The target was PTS lactose transporter subunit IIB from Dermabacteraceae.

Target sequence: MRTIAVVSGSGVTASAQLARQMHDHLDRRQIQAHVLPTTVMDMLSQDFHADLIIATVEIPQSLRIPVISGMPLLLDTNPQLVFDDVERLLARPHPTRSSPRRPGSRPLHRPGSGATR

Starting nanobody, numbered sequentially along the chain: QLQLVESGGGLVQAGGSMRLSCAASGSVANSAFGWHRQAPGKQRELVAAILGSDTDYDDSVKGRFTISRDNTKNTVYLQMNSLKVEDTAVYYCARPNFQGPGTVHYWGQGTQVTVSS

Structure prediction before any mutation:
């Protein structure tokens, strides 16, 4: 079951509302997912995990997790855009390789940050 | 390799103020950073976080601590006000690196903050 993190910079209340709206939509569509309100502190925890992020804040490009803007849902300007984008991402298999012939093809997700050791 | 160097710690009286600095070897703009602390005999804990322009705090420091950054100096700050003896700890700046299913943090060396009554 996939996990969707809903990240808002305005504390847990906004992310909880958006998470309820998304959960209710997916439930009506009979799509299984955990939709979790997520704080900035949660994201920086060492235990953070998500398959998809819905964000109303800017997310660093070093993330290897798909990010959808939650602003059309938060502002009620186009909630269906967010619902459709989430459904589209959940309907696709998560590509881990681009080629069935051998491992090591370029991954779909973005490379990590330039931090090296 | 990203390098983080903390400074600004020292001895301060309870009720006092102190600002910690975390100098980064690379850009801090549009990135995620956290301040952690480790008191003697305790586990390291996240106390302040910044993601993009959004900030969040542990309940024990809300209203007293402020995380910020200066992109022109590649530096992240922790302003600590109304300090208490229980704030005594080694403070670490950290940057999460979301390069896979888990999160790997890059840490500074730490700076000691001692609050005397």

All structures and binding outcomes described here were predicted by computation, not measured.

## Candidate 1: N30S

Predicted binding with N30S held about level. In the binder's CDR1, Asn30 had hydrogen-bonded to target Glu58 and packed against it. The shorter serine kept a hydrogen bond but lost the packing, and the binder shifted on the target. That packing appeared to matter little, and the starting design was retained.

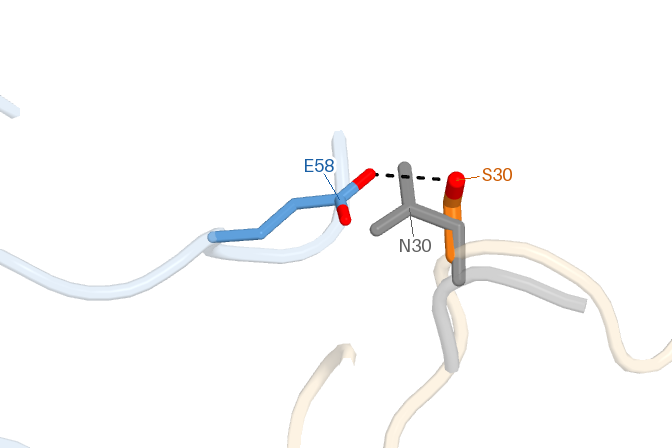
N30S beside target Glu58, with the old side chain gray, the new one orange and target residues blue. Here and below, any dashes link polar atoms that lie close in one sampled model; a bond that most other predictions lack is treated as absent in the text.

## Candidate 2: F98I/T103N

When the binder carried F98I/T103N, its predicted affinity fell sharply. In CDR3, Phe98 had rested against target Leu63, while Thr103 had grazed target Ser45, Gln46 and Phe48. The mutant could not be placed reliably on the target, leaving no new contacts to show whether one mutation or the combination was responsible.

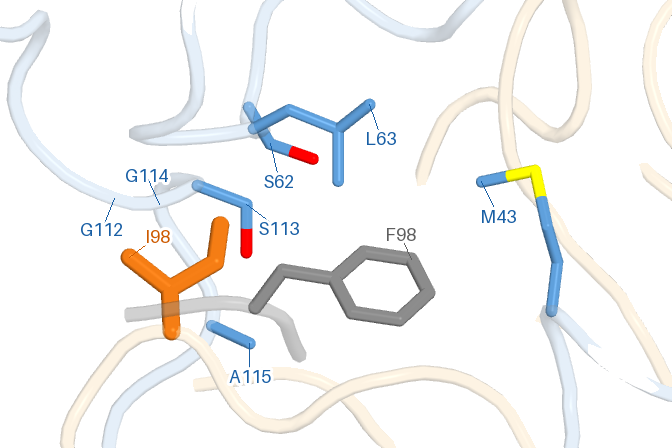
F98I laid onto the earlier pose, near target Met43, Ser62 and Leu63.

## Candidate 3: L51R/D58F

The binder received L51R/D58F, and the computed outcome was a steep decline. In CDR2, Leu51 had sat against target Val40, Met43 and Pro60, and Asp58 had only brushed target Met41. No dependable complex emerged. A long, charged arginine plausibly suited that nonpolar patch poorly, though its effect could not be separated from that of D58F.

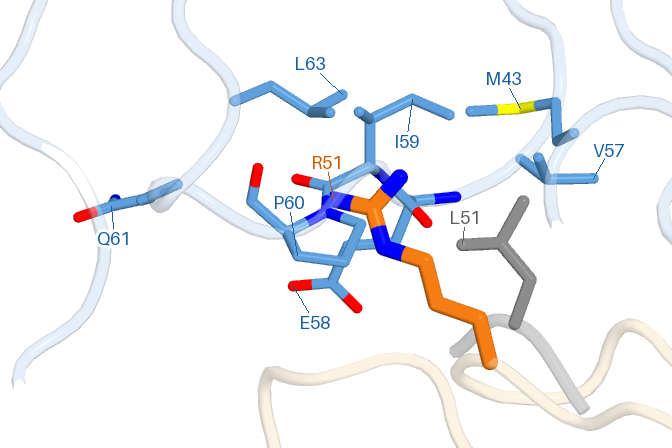
L51R laid onto the earlier pose, with target Met43, Glu58 and Pro60 among the surrounding residues.

## Candidate 4: S31Y/H105F

Modelled binding with S31Y/H105F improved. In CDR1, Ser31 had scarcely reached target Pro60, whereas the larger tyrosine packed against target Ser62. In CDR3, His105 had contacted target Gln46 and hydrogen-bonded to the backbone of target Leu44. Phenylalanine gave up that bond and lay against Ser45 and Gln46.

Added aromatic packing may have outweighed the lost bond, although neither mutation was tested alone. Both were carried forward.

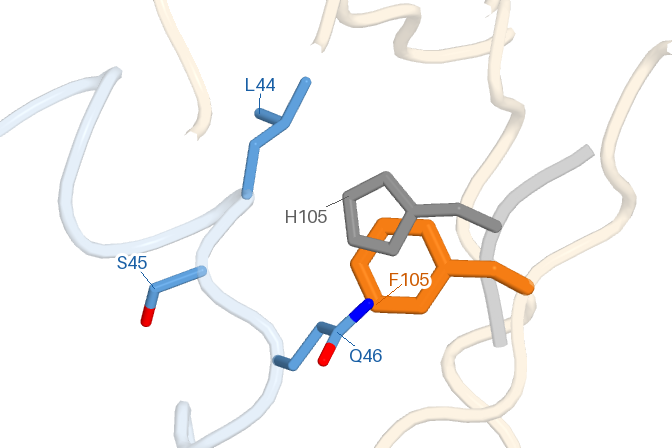
H105F beside target Leu44, Ser45 and Gln46.

## Candidate 5: G34L/D58V

With G34L/D58V in the binder, expected affinity dropped far below that of the best design so far. Binder Gly34 and Asp58 had lightly touched target Leu44 and Met41, respectively, and the mutant had no convincing bound arrangement. Leucine may have needed room that the glycine site lacked, but losing the aspartate could also have contributed.

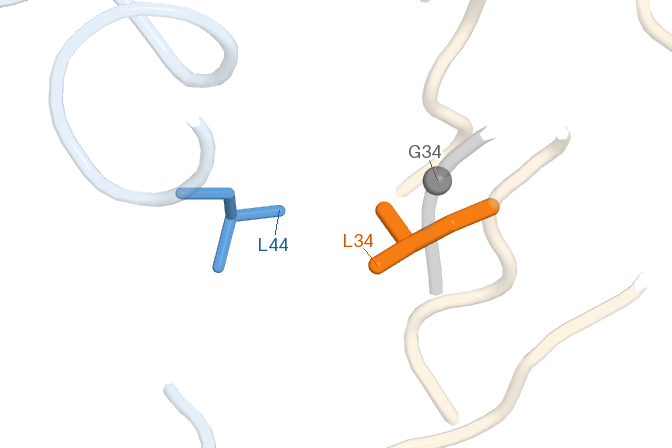
G34L next to target Leu44.

## Candidate 6: I50N

The mutation I50N was made in CDR2, and predicted binding was essentially unchanged. Ile50 had made no consistent contact with the target, and asparagine only skimmed target Leu44. Elsewhere, binder Asp56 lost its hydrogen bond to the backbone of target Met41 without evident cost. Position 50 seemed peripheral, and the mutation was not kept.

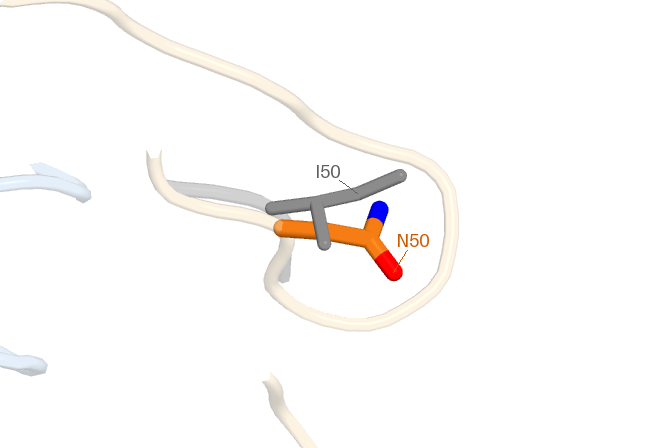
I50N, with no target residue close enough to be drawn.

## Candidate 7: L51Y/Q99D

Computed binding with L51Y/Q99D worsened greatly. Binder Leu51 had occupied the patch formed by target Val40, Met43 and Pro60, while Gln99 in CDR3 had just reached target Arg64. Aspartate could in principle pair with that arginine, but there was no reliable pose to support the idea. The bulkier tyrosine may have fitted the leucine's site badly.

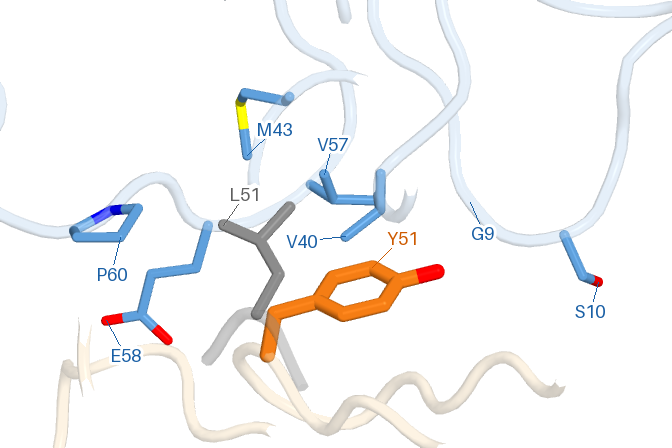
L51Y among target residues including Val40, Met43, Val57 and Pro60.

## Candidate 8: D54V/T103N

Once the binder carried D54V/T103N, its predicted affinity rose. In CDR2, Asp54 had lain against target Gly9 and Val57. Valine packed against Val40 and Val57 instead, removing a charge from nonpolar surroundings.

In CDR3, Thr103 had been hydrogen-bonded to the backbone of target Phe48. Asparagine bonded to the backbone of target Met43 and Ser45, packed against Gln46 and formed a backbone-to-backbone hydrogen bond with it. An amide can both donate and accept hydrogen bonds, which suits exposed backbone. Either mutation could have supplied the gain, and both were kept. Asn103 was evidently acceptable in this setting, despite candidate 2.

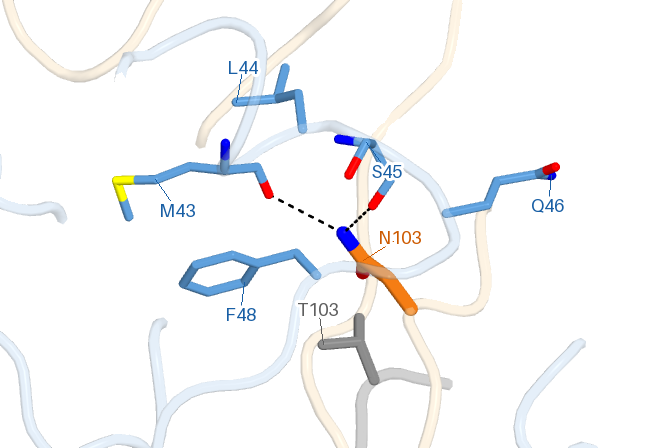
T103N alongside target Met43, Leu44, Ser45, Gln46 and Phe48.

## Candidate 9: D56Y/F105V

The next change was D56Y/F105V, and the result was a large decline in modelled binding. Binder Asp56 had packed against target Val40 and Met41 and hydrogen-bonded to the Met41 backbone. Binder Phe105 had covered target Leu44, Ser45 and Gln46. The mutant's placement was uncertain. Tyrosine probably could not reproduce the short aspartate's bond, and valine offered less surface than a ring, but their separate costs remained unknown.

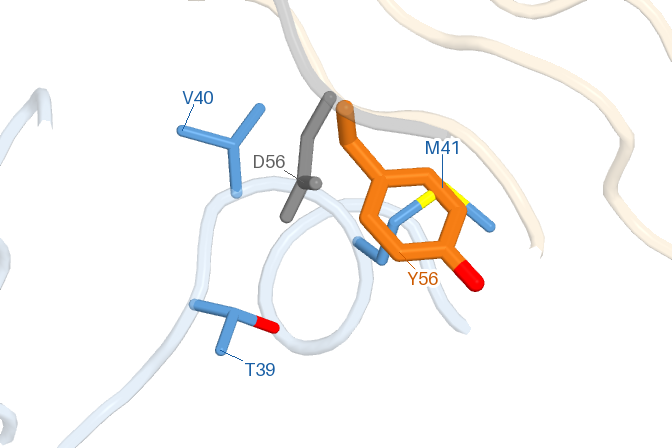
D56Y laid onto the earlier pose, beside target Thr39, Val40 and Met41.

## Candidate 10: Y31F/L51W

Predicted binding with Y31F/L51W became much weaker. Binder residue 31 still packed against target Ser62 without its hydroxyl. Trp51 kept the leucine's contacts with target Val40, Met43, Ile59 and Pro60, added Leu44 and Leu63, and hydrogen-bonded to the Glu58 backbone.

However, binder Asp56 lost both its packing against target Val40 and its bond to the Met41 backbone. The large indole may have gained its contacts by unsettling the rest of CDR2. The lost bond alone was an unlikely explanation, since candidate 6 had tolerated that loss.

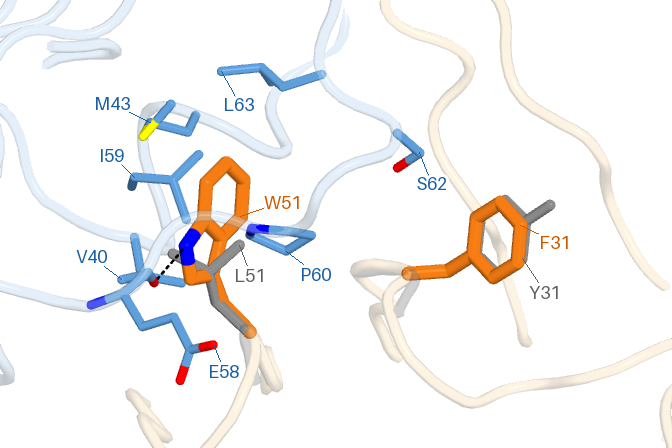
Y31F/L51W near target Val40, Met43, Glu58, Pro60 and Ser62, with the old binder laid onto the new pose.

## Candidate 11: G52A/G102Q

When the binder bore G52A/G102Q, its expected affinity increased. In CDR2, Gly52 had made only glancing contact with target Glu58 and Pro60, whereas alanine packed against Glu58. Binder residue 102 had no stable target contact before or after. The added methyl group offered the visible explanation, though replacing either glycine could also have stiffened its loop. Both mutations joined the best design so far.

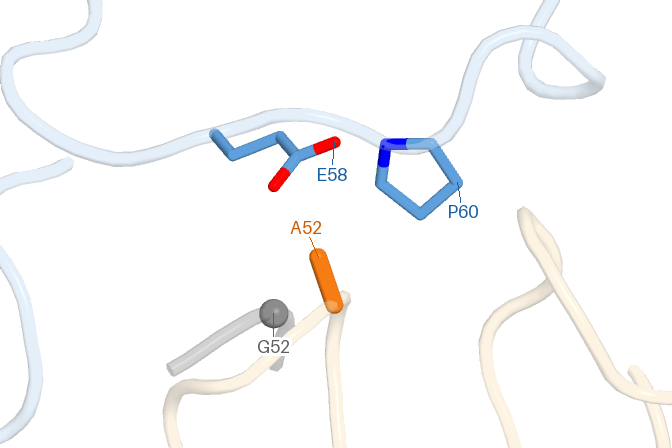
G52A beside target Glu58 and Pro60.

## Candidate 12: V54A

The single mutation V54A followed, and the computed outcome was an improvement. Both the binder's valine and the alanine that replaced it packed against target Val57, so the contacts did not explain the gain. A smaller nonpolar side chain may simply have let CDR2 settle more comfortably. Ala54 was carried forward.

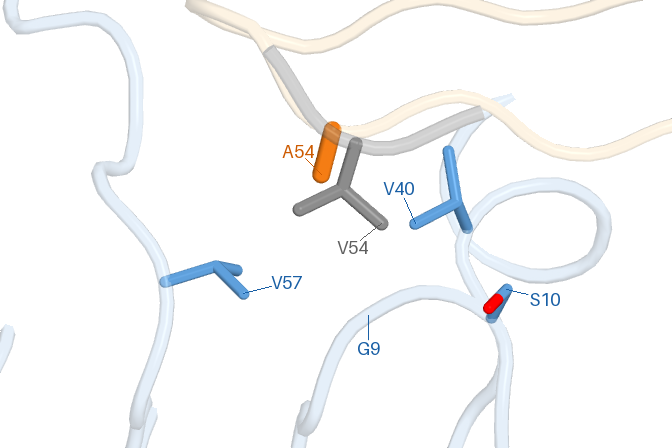
V54A near target Gly9, Ser10, Val40 and Val57.

## Candidate 13: L51Y/G100A

Modelled binding with L51Y/G100A deteriorated severely. Binder Leu51 had still been seated on target Val40, Met43 and Pro60, while Gly100 in CDR3 had no lasting target contact. No trustworthy pose was obtained. Tyrosine had now accompanied a large loss with different partner mutations, pointing toward position 51, although alanine might also have altered the CDR3 loop.

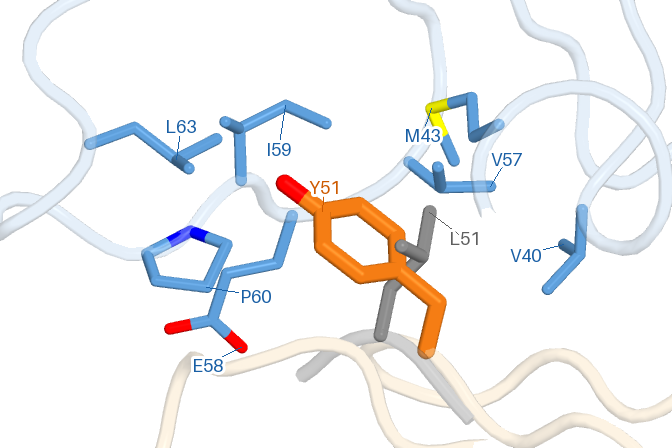
L51Y surrounded by target residues including Val40, Met43, Pro60 and Leu63.

## Candidate 14: N30W/F33V

With N30W/F33V in CDR1, the binder's predicted affinity fell a long way. By this stage Asn30 had been hydrogen-bonding through its backbone to target Ser62, but tryptophan made no persistent contact. Binder residue 33 only grazed target Leu44, whether phenylalanine or valine.

The binder moved, separating its Tyr31 from target Ser62 and its Phe98 from target Phe48. New contacts from binder Ala54, Phe98 and Gln99 to target Gly9, Pro60 and Ser62, respectively, did not compensate. Either added bulk at position 30 or lost internal support at position 33 could have reshaped CDR1.

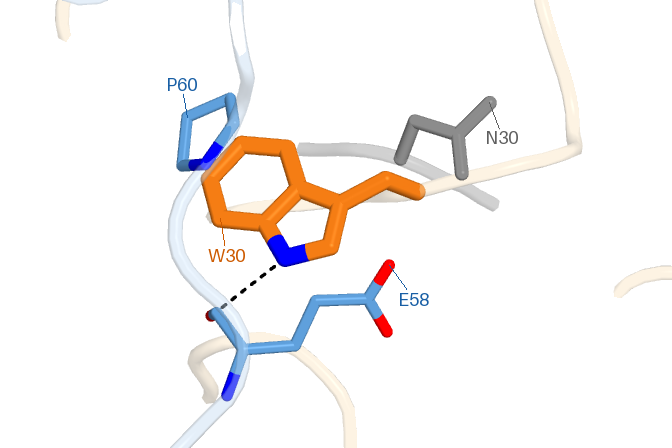
N30W near target Glu58 and Pro60, with the old binder laid onto the new pose.

## Candidate 15: L51I/Q102G

The binder was given L51I/Q102G, and the outcome was a decline in computed binding. Isoleucine kept the leucine's contacts with target Val40 and Met43 but lost Pro60, while binder residue 102 still had no regular target contact. Binder Asn30 also lost its backbone-to-backbone bond with target Ser62, and binder Phe105 lost its packing against target Ser45. This suggested that branching mattered at position 51 as well as size, though restoring Gly102 may have contributed.

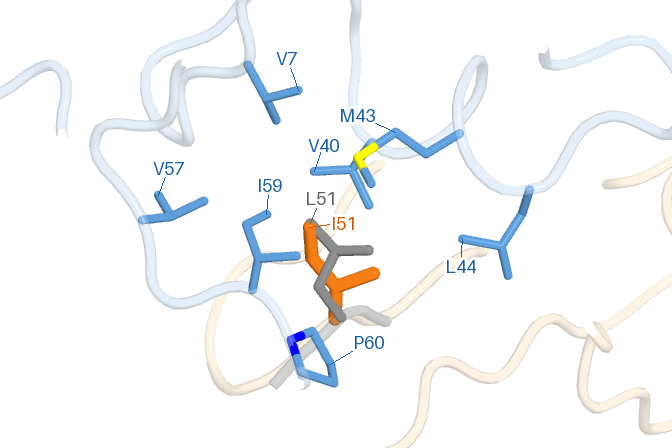
L51I among target residues including Val40, Met43, Ile59 and Pro60.

## Candidate 16: F98I

Predicted binding with F98I stayed about the same. Isoleucine packed against target Phe48 and Leu63 as phenylalanine had, and binder Asn103 gained a hydrogen bond to the Phe48 backbone. A hydrophobic side chain without a ring apparently sufficed here. Ile98 and Asn103 now coexisted without the large loss seen in candidate 2, suggesting that their effect depended on the surrounding sequence. The best design so far kept Phe98.

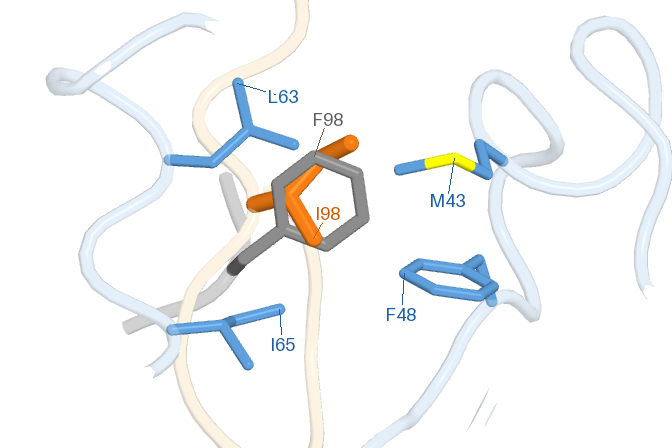
F98I beside target Met43, Phe48, Leu63 and Ile65.

## Candidate 17: A49F

When the binder carried A49F, its modelled affinity dropped steeply. Ala49 in CDR2 had nestled against target Val40, Met41 and Leu44, and the mutant yielded no credible complex. This mutation was tested alone, so the loss belonged to it. Although the surroundings were hydrophobic, a space that fitted a methyl group probably could not take a phenyl ring.

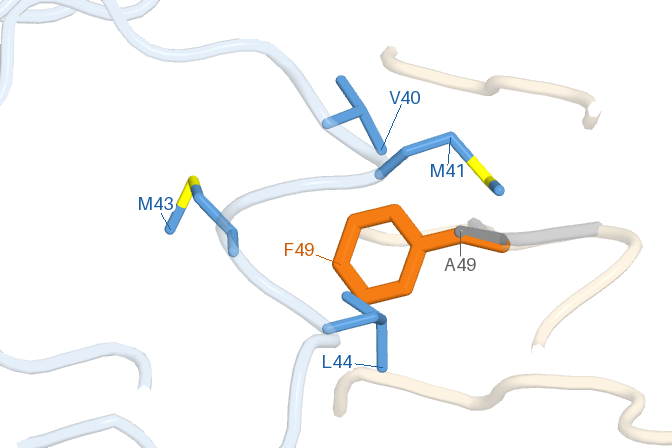
A49F laid onto the earlier pose, against target Val40, Met41, Met43 and Leu44.

## Candidate 18: Y31F/L51Y

The mutations Y31F/L51Y were introduced, and the predicted result was a severe decline. Binder Tyr31 had leaned on target Ser62, and binder Leu51 on target Val40, Met43 and Pro60. The mutant could not be positioned with any certainty. Every candidate containing Tyr51 had fared much worse, making it the likelier cause, although Y31F was never examined alone.

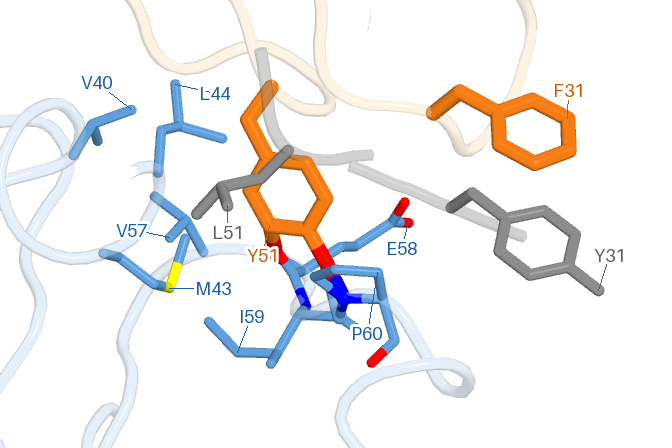
Y31F/L51Y with target residues including Val40, Met43, Glu58 and Pro60.

## The resulting design and what the predictions favored

The overall best was candidate 12, which differed from the start by S31Y/G52A/D54A/G102Q/T103N/H105F. Its predicted binding was far better than the starting nanobody's, and its interface was modelled with confidence.

Final sequence: QLQLVESGGGLVQAGGSMRLSCAASGSVANYAFGWHRQAPGKQRELVAAILASATDYDDSVKGRFTISRDNTKNTVYLQMNSLKVEDTAVYYCARPNFQGPQNVFYWGQGTQVTVSS

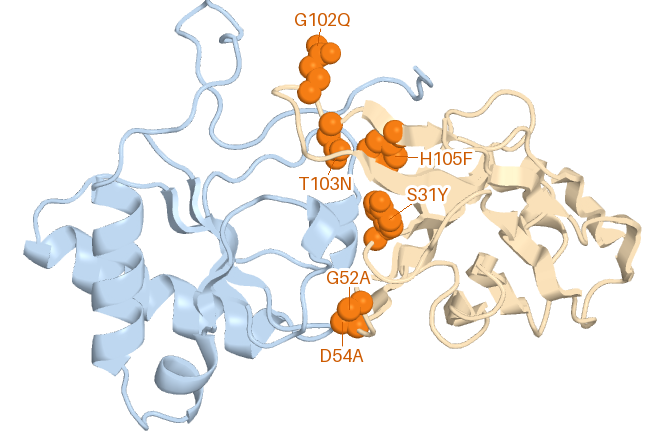
The whole final complex, with the target pale blue, the binder pale orange and side chains that differ from the start as orange spheres.

The predictions favored a close nonpolar fit over target Val40, Met41, Met43 and Leu44, supplied by binder Ala32, framework Leu46, Ala49, Leu51 and Pro96. Leucine, which also reached target Pro60, was the preferred residue at position 51, though every alternative came with another mutation. Elsewhere in CDR2, small side chains did best. Alanine beat phenylalanine at position 49 and valine at position 54 in direct comparisons, and Ala52 against target Glu58 arrived in an improving pair.

Around that center, the favored design used short polar side chains to bond to the target's backbone, with binder Asp56 meeting Met41 and binder Asn103 meeting Ser45. Target Ser62 was held by the backbone of binder Asn30 and by packing from Tyr31, while the aromatic binder Phe105 covered target Ser45 and Gln46. Binder position 98 accepted either phenylalanine or isoleucine against target Phe48 and Leu63.

The predictions argued most clearly against bulk at binder position 49 and against aromatic residues at position 51. Paired mutations gave less direct warnings against arginine or isoleucine at 51, large residues at 30, 34 and 56, valine at 33 and 105, and hydrophobic replacements for binder Asp58. On this target, a compact CDR2 was favored over one that reached for extra contacts with larger side chains.